The target is a PilZ domain-containing protein from Microvirgula. Its site combines hydrophobic side chains on several strands with neighbouring loops and flanking arginines.

Target sequence: MPFDRRRDRRLGRRLPVSLPARMETLDGDIDALCIDLGSDGLALRSDYVPRAGEHIVIAIQAPDVGGQPSAPLRVKAEVRRCNSVGGGLYEIGFRIVERHG

The starting design is a helical minibinder of 85 residues: HQSKAEILEEILEEIIDALDEPDEPFMEYIYLALEAADEYRRERENPPKLDIVIFILRLIIARLIPENPEAARAFEQRLQELLNQ

In silico complex, binder last:
Amino acid sequence: MPFDRRRDRRLGRRLPVSLPARMETLDGDIDALCIDLGSDGLALRSDYVPRAGEHIVIAIQAPDVGGQPSAPLRVKAEVRRCNSVGGGLYEIGFRIVERHG
Amino acid sequence: HQSKAEILEEILEEIIDALDEPDEPFMEYIYLALEAADEYRRERENPPKLDIVIFILRLIIARLIPENPEAARAFEQRLQELLNQ
Repeated sequence: MPFDRRRDRRLGRRLPVSLPARMETLDGDIDALCIDLGSDGLALRSDYVPRAGEHIVIAIQAPDVGGQPSAPLRVKAEVRRCNSVGGGLYEIGFRIVERHG
Repeated sequence: HQSKAEILEEILEEIIDALDEPDEPFMEYIYLALEAADEYRRERENPPKLDIVIFILRLIIARLIPENPEAARAFEQRLQELLNQ
């Protein structure tokens, strides 16, 4: 029986989102959609095929908050997985390794 | 003189106290923010982790705007004060 233990850390929580993102790669900037976000990781949907272990700077757009501009989140992330989801698209899982500014 | 981690945790507690029967999707944002803030504290307030916590807080505030725009504005102002610290 689940007793709510204040440390609600269920399985490396990932928040489903739908946020525009951009990968800054050696082949140039590539548009993507951020489809989940956690404190130490994220996933993107894109037509890019990364190399395993590749480090990519990712910029994720925040939604507007009451008309105030919000700075994007820019992180350096390591590719941890890449799965085809059909139609020439891939779901790319990342581990966040450091802020990139 | 509060640390940034303490201020972030206070902001989260104030948001939770301001909530009136939040639905489960909204609570998932709160739980993620708490996890991220705890990691930020444990990592000795590592600057890259701060940006992640702030980003999650902005997602929370954005979802609060339709239901409580005055509270959302107050939390955004408090967050801006933190960033100027």

Binder helix 2 lies along target Arg13, Leu15 and Ser39. Helix 3 runs from target Arg99, across Leu19, Leu37, Ile60 and Leu73, to the loop carrying Pro63 and Val65. All structures and binding effects described here are computed, and none is an experimental observation. Below, residues belong to the binder unless assigned to the target.

## Variant 1

With Lys4 to Pro, Arg58 to Gln and Ile65 to Glu, predicted affinity rises. Glu65, on helix 3, still rests against target Val65 and adds a hydrogen bond to the backbone of target Gly66, which an isoleucine side chain cannot form. This bond plausibly explains the gain, since position 4 makes no steady contact and position 58 only grazes the target. The variant becomes the parent sequence.

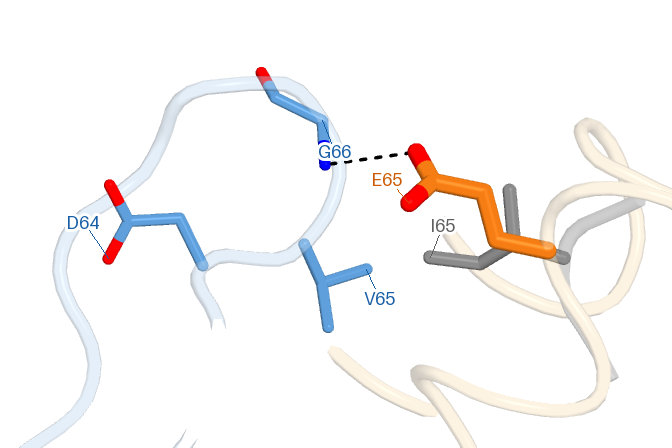
Ile65 to Glu beside target Asp64, Val65 and Gly66, with the old side chain gray, the new one orange and target residues blue. Each close-up shows one of several predicted models, with close polar atoms joined by dashes; the text goes by what most predictions agree on, which may be fewer bonds.

## Variant 2

Tyr29 to Leu with Glu65 to Gln ranks worse than the parent sequence. On helix 2, Leu29 meets target Leu15 as the tyrosine does. Gln65, however, loses the bond to target Gly66 and only brushes Val65, suggesting that a carboxylate holds this loop better than a neutral amide.

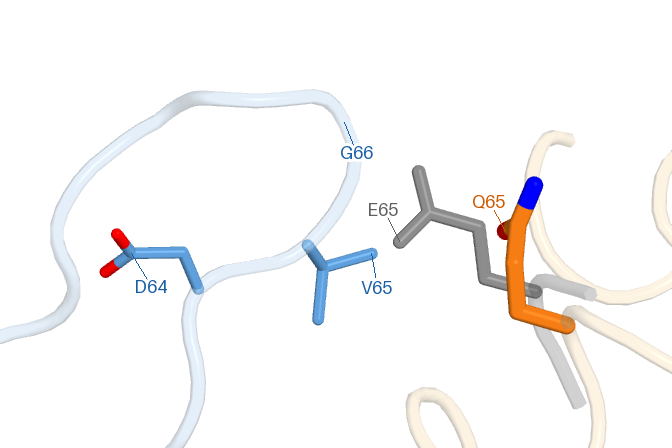
Glu65 to Gln beside target Asp64, Val65 and Gly66.

## Variant 3

Leu32 to Phe and Glu35 to Arg, both on helix 2, leave the ranking about level, so the parent sequence stays. Phe32 retains contact with target Arg13, Leu15 and Gly38 and also reaches Arg14, while Arg35 gives up a salt bridge to target Arg13. Either both changes matter little or they offset each other.

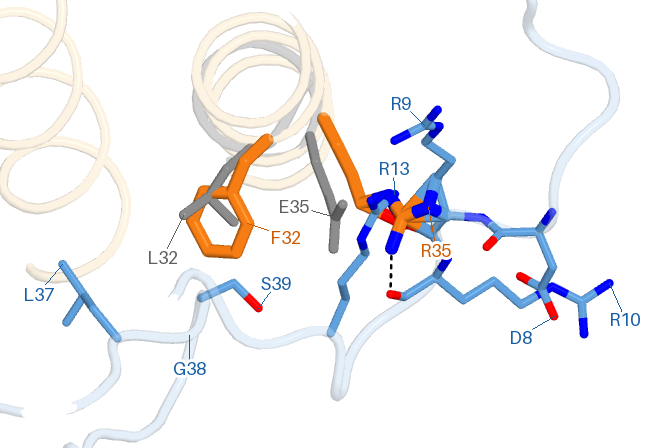
Leu32 to Phe and Glu35 to Arg near target Asp8, Arg13, Gly38 and Ser39.

## Variant 4

The pairing of Ala62 to Leu and Ala72 to Ser is expected to hurt. Position 72, on helix 4, has no steady contact either way. Leu62 extends beyond target Pro63 to Val65, while Glu65 loses its packing and hydrogen bond on that loop. The bulkier residue appears to displace a more useful neighbour.

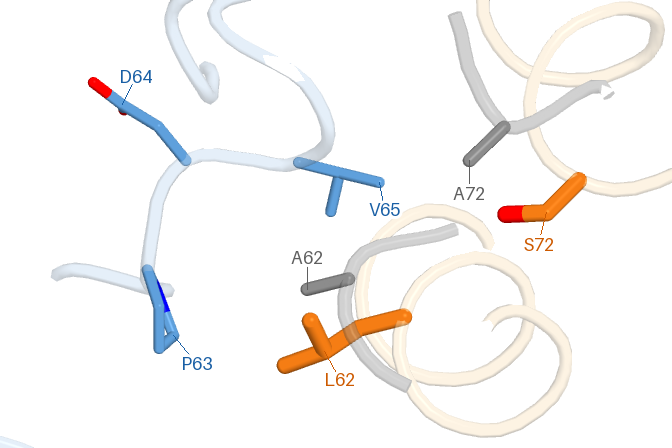
Ala62 to Leu and Ala72 to Ser, with target Pro63, Asp64 and Val65.

## Variant 5

Phe55 to Trp with Leu59 to Val makes predicted affinity fall sharply. In the parent sequence, Phe55 sits among target Leu19, Leu37, Ile60, Gln61, Ala62 and Leu73, and Leu59 covers target Leu19, Ala62 and Pro63. The variant cannot be placed reliably, so its contacts are unknown. Tryptophan may be too large for this patch, valine too short, or both.

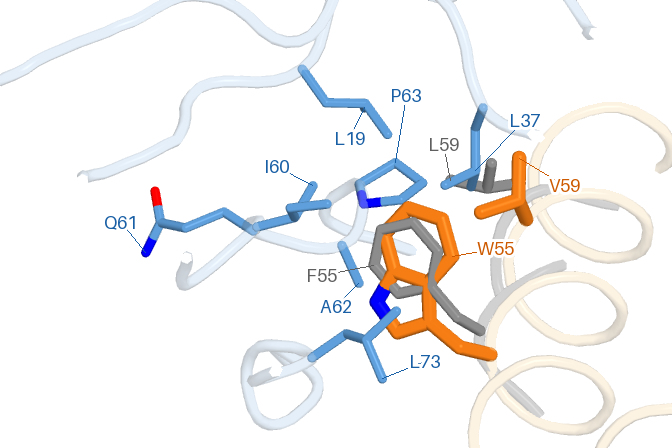
Phe55 to Trp and Leu59 to Val among target Leu19, Leu37, Ile60, Pro63 and Leu73.

## Variant 6

Tyr31 to Gln, Leu32 to Val and Glu76 to Asp score much like the parent sequence, which is retained. Gln31 still lies against target Arg13, Val32 against target Arg13 and Leu15, and Asp76 against target Val65. Val32 no longer reaches target Gly38 and Glu28 loses its salt bridge to target Arg13, both at little apparent cost.

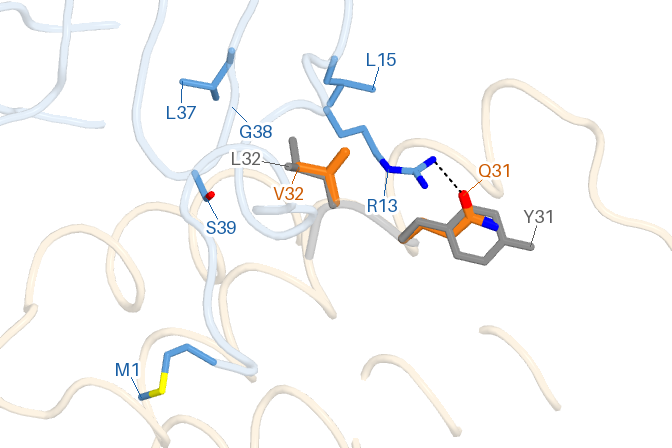
Leu32 to Val and Tyr31 to Gln near target Arg13, Leu15 and Gly38.

## Variant 7

A variant carrying Tyr31 to Glu, Leu59 to Ala and Glu76 to Asp is far inferior by the score. Alanine cannot reproduce the leucine's packing on target Leu19, Ala62 and Pro63. Positions 31 and 28 both release target Arg13, and Pro47 and Pro48 lose contacts with target Arg99 and Glu98, respectively. Since Asp76 is tolerated in variant 6, lost hydrophobic burial at 59 is the likeliest cause, though Glu31 may contribute.

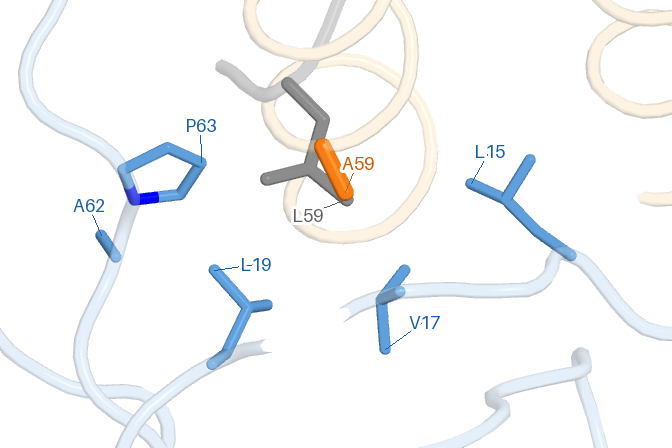
Leu59 to Ala near target Leu15, Val17, Leu19, Ala62 and Pro63.

## Variant 8

Leu32 to Gln with Asp51 to Tyr ranks far worse. The polar Gln32 keeps target Leu15 but loses Arg13 and Gly38. On helix 3, Tyr51 still leans on target Arg99 but lacks the charge for the aspartate's salt bridge, and Ile52 parts from target Leu73. Either replacement could account for the decline.

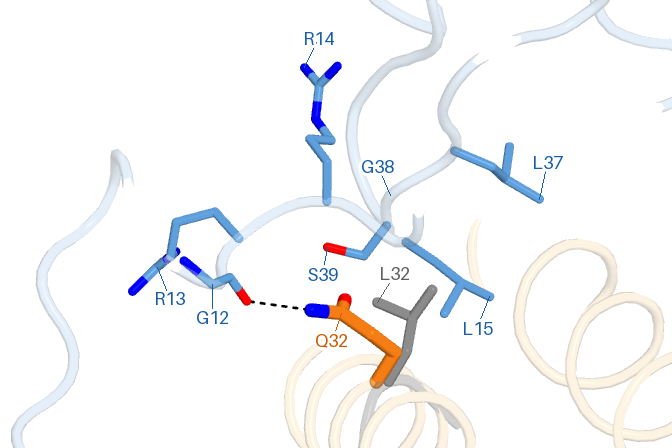
Leu32 to Gln near target Arg13, Leu15 and Gly38.

## Variant 9

With Glu35 to Met, Glu39 to Gln and Glu65 to Ala, predicted affinity falls. Gln39 preserves the hydrogen bond to target Ser39, but Met35 cannot form a salt bridge with target Arg13, and Ala65 leaves target Val65 and Gly66. Pro47 and Pro48 also lose their packing. Since variant 3 tolerates losing the Glu35 bridge, position 65 is the stronger suspect.

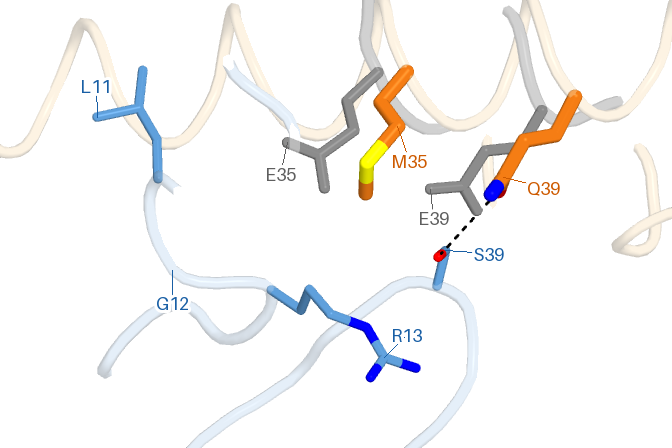
Glu35 to Met and Glu39 to Gln near target Arg13 and Ser39.

## Variant 10

Glu28 to Asp with Glu65 to Ala is inferior by the score. The shorter Asp28 maintains the salt bridge to target Arg13, whereas Ala65 again makes no steady contact. No other contacts change, which strengthens the inference that Glu65 matters.

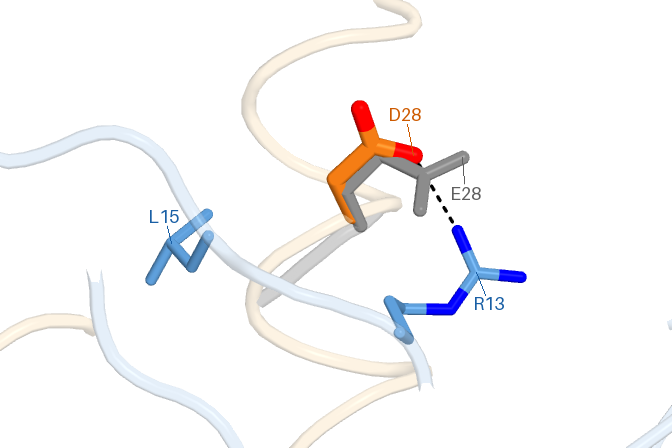
Glu28 to Asp beside target Arg13 and Leu15.

## Variant 11

Phe55 to Asn and Gln58 to His are together expected to hurt severely. No dependable bound arrangement emerges. Gln58 only skims the target in the parent sequence, so the more probable cause is the exchange of an aromatic ring for a small polar amide in hydrophobic surroundings.

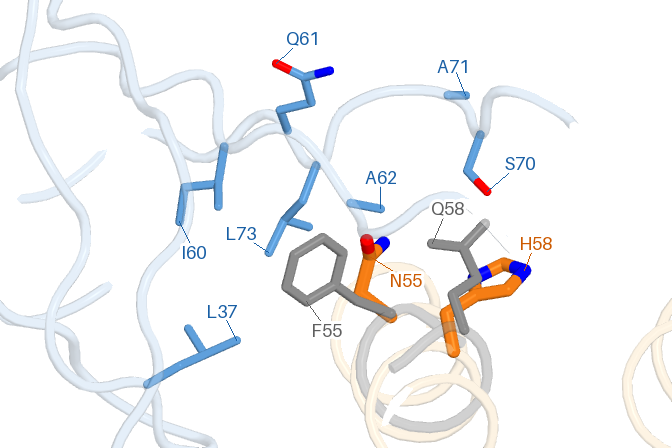
Phe55 to Asn and Gln58 to His near target Leu37, Ile60, Ser70, Ala71 and Leu73.

## Variant 12

Combining Tyr31 to Leu, Phe55 to Trp and Gln58 to Asn gives a far worse rank. The binder's placement is too uncertain for contacts to be read. Trp55 is the one replacement shared with variant 5, suggesting that an aromatic ring here must also be of suitable size, although neither variant tests it alone.

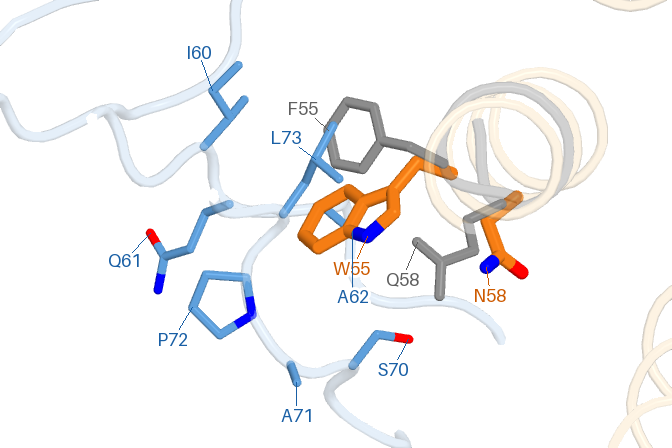
Phe55 to Trp and Gln58 to Asn near target Ile60, Ala62, Ala71 and Leu73.

## Variant 13

Val53 to Ala with Ile61 to Val is superior by the score. Both trim helix 3 without changing their own contacts: position 53 has no steady partner, and position 61 stays on target Val65. Elsewhere, Ile56 gains packing on target Leu37, and Gln58 a hydrogen bond to the backbone of target Ala71. The smaller residues may let the helix settle more closely. Both enter the parent sequence.

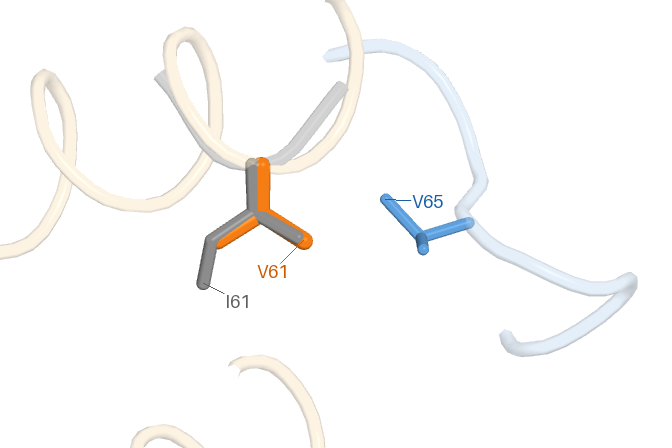
Ile61 to Val beside target Val65.

## Variant 14

After Tyr29 to Met, Ile52 to His and Ile56 to Met, predicted affinity falls steeply, and no credible complex is obtained. In the parent sequence, Ile52 fits against target Ser39, Leu73 and Ile96, Ile56 against target Leu15 and Leu37, and Tyr29 against target Leu15. A polar histidine seems ill suited to this largely nonpolar surface, but the three effects cannot be separated.

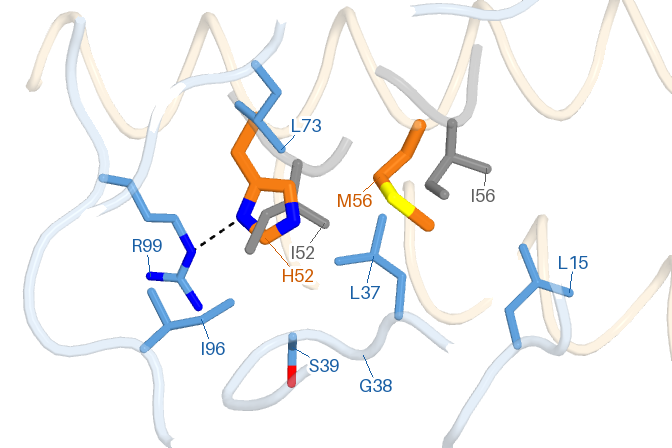
Ile52 to His and Ile56 to Met among target Leu15, Leu37, Ser39, Leu73 and Ile96.

## Variant 15

Pro47 to Leu with Glu76 to Asn is expected to help, and both replacements join the parent sequence. Position 47 remains on target Arg99 and position 76 on target Val65, while Lys49 adds packing against target Ser39. Such a small change in contacts does not clearly explain the gain or assign it to either replacement.

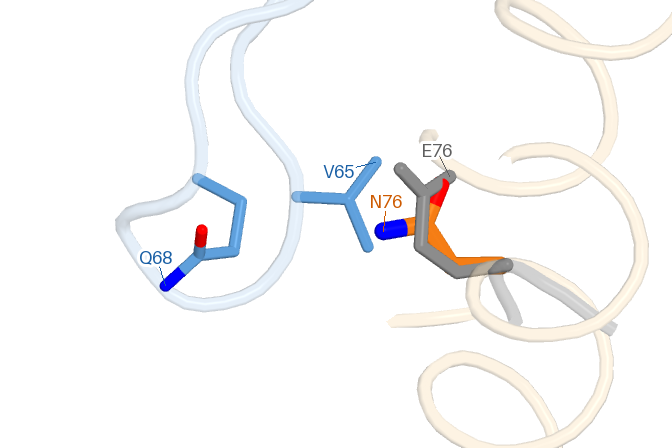
Glu76 to Asn beside target Val65 and Gln68.

## Variant 16

The variant with Glu28 to Asp and Phe55 to Leu ranks worse. Asp28 keeps its salt bridge to target Arg13, although Glu35 loses its own. Leu55 holds target Leu19, Leu37 and Ala62 but misses Ile60, Gln61, Pro72 and Leu73. Leucine probably underfills the patch, and new contacts from Asp51 and Gln58 do not compensate.

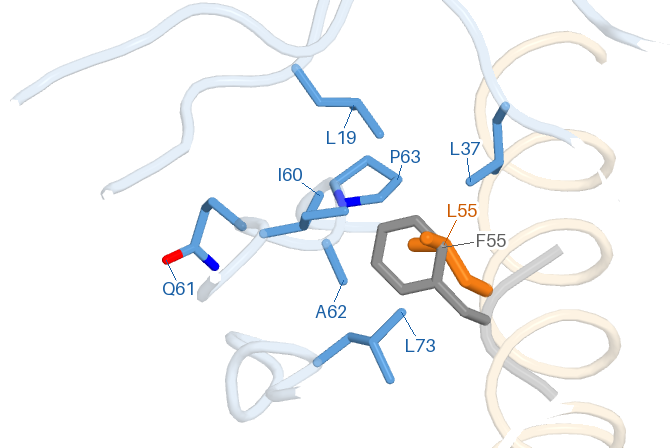
Phe55 to Leu among target Leu19, Leu37, Ile60, Ala62 and Leu73.

## Variant 17

Tyr31 to Asp and Val61 to Leu leave predicted affinity essentially unchanged and are not carried forward. Asp31 forms a salt bridge with target Arg13 as Glu28 loses one, so one acid seems to substitute for another. Leu61 stays on target Val65.

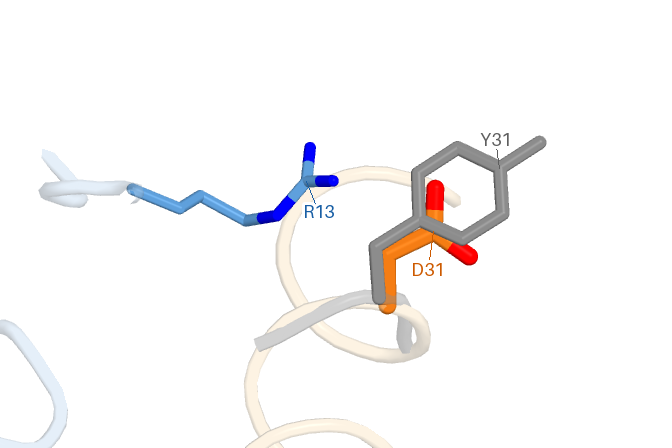
Tyr31 to Asp beside target Arg13.

## Variant 18

Together, Glu35 to Arg, Asp51 to Glu and Ala72 to Met are far inferior by the score. The binder shifts, losing the salt bridges from positions 28 and 35 to target Arg13 and from 51 to target Arg99, along with the packing of Tyr29 and Tyr31. New bridges from Asp17 to target Arg13 and Lys49 to target Glu98 do not make up for this. Arg35 is tolerated in variant 3 and Met72 makes no steady contact, so the longer acid at 51 is a plausible but unproven cause.

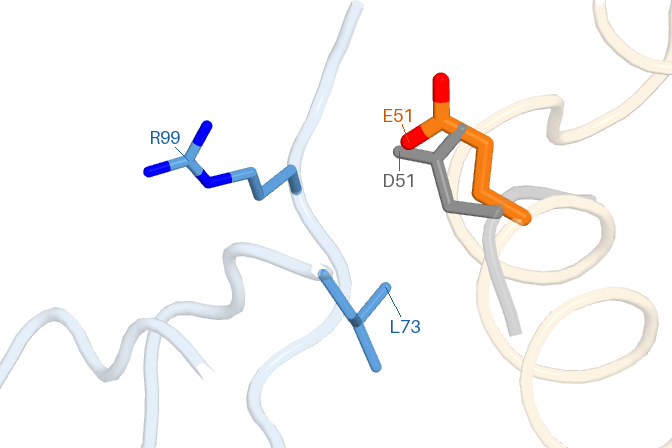
Asp51 to Glu near target Leu73 and Arg99.

## The resulting design

The best design overall is variant 15, which ranks far better than the start and has a confidently predicted interface. It carries Lys4 to Pro, Pro47 to Leu, Val53 to Ala, Arg58 to Gln, Ile61 to Val, Ile65 to Glu and Glu76 to Asn.

Final sequence: HQSPAEILEEILEEIIDALDEPDEPFMEYIYLALEAADEYRRERENLPKLDIAIFILQLIVARLEPENPEAARAFNQRLQELLNQ

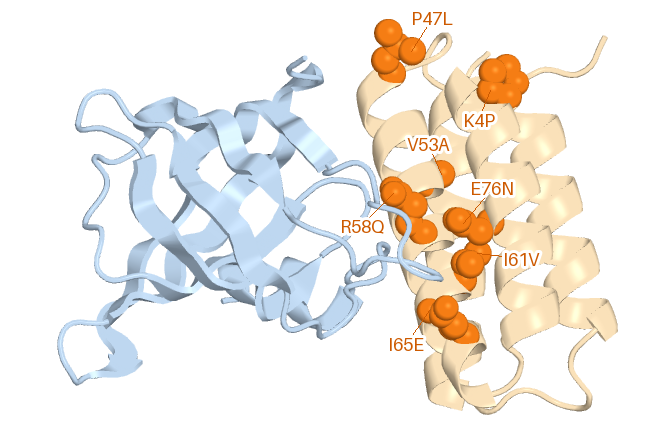
The whole final complex, with the target pale blue, the binder pale orange and side chains that differ from the start as orange spheres.

Because every variant combines replacements, preferences at single positions remain inferences. The predictions favor a hydrophobic face on helix 3, with Phe55 among target Leu19, Leu37, Ile60 and Leu73, supported by Ile52, Ile56 and Leu59. Polar contacts flank it: Asp51 pairs with target Arg99, while Gln58 and Glu65 bond to the target backbone at Ala71 and Gly66. Helix 2 is more permissive, accepting several hydrophobic residues at 32 and different arrangements of acids around target Arg13.

The predictions disfavor variants that make position 55 larger, smaller or polar, shorten Leu59, put polar residues at 32 or 52, add bulk at 62, or replace Asp51 or Glu65. What they favor is a closely fitted nonpolar centre with an acidic anchor on either side.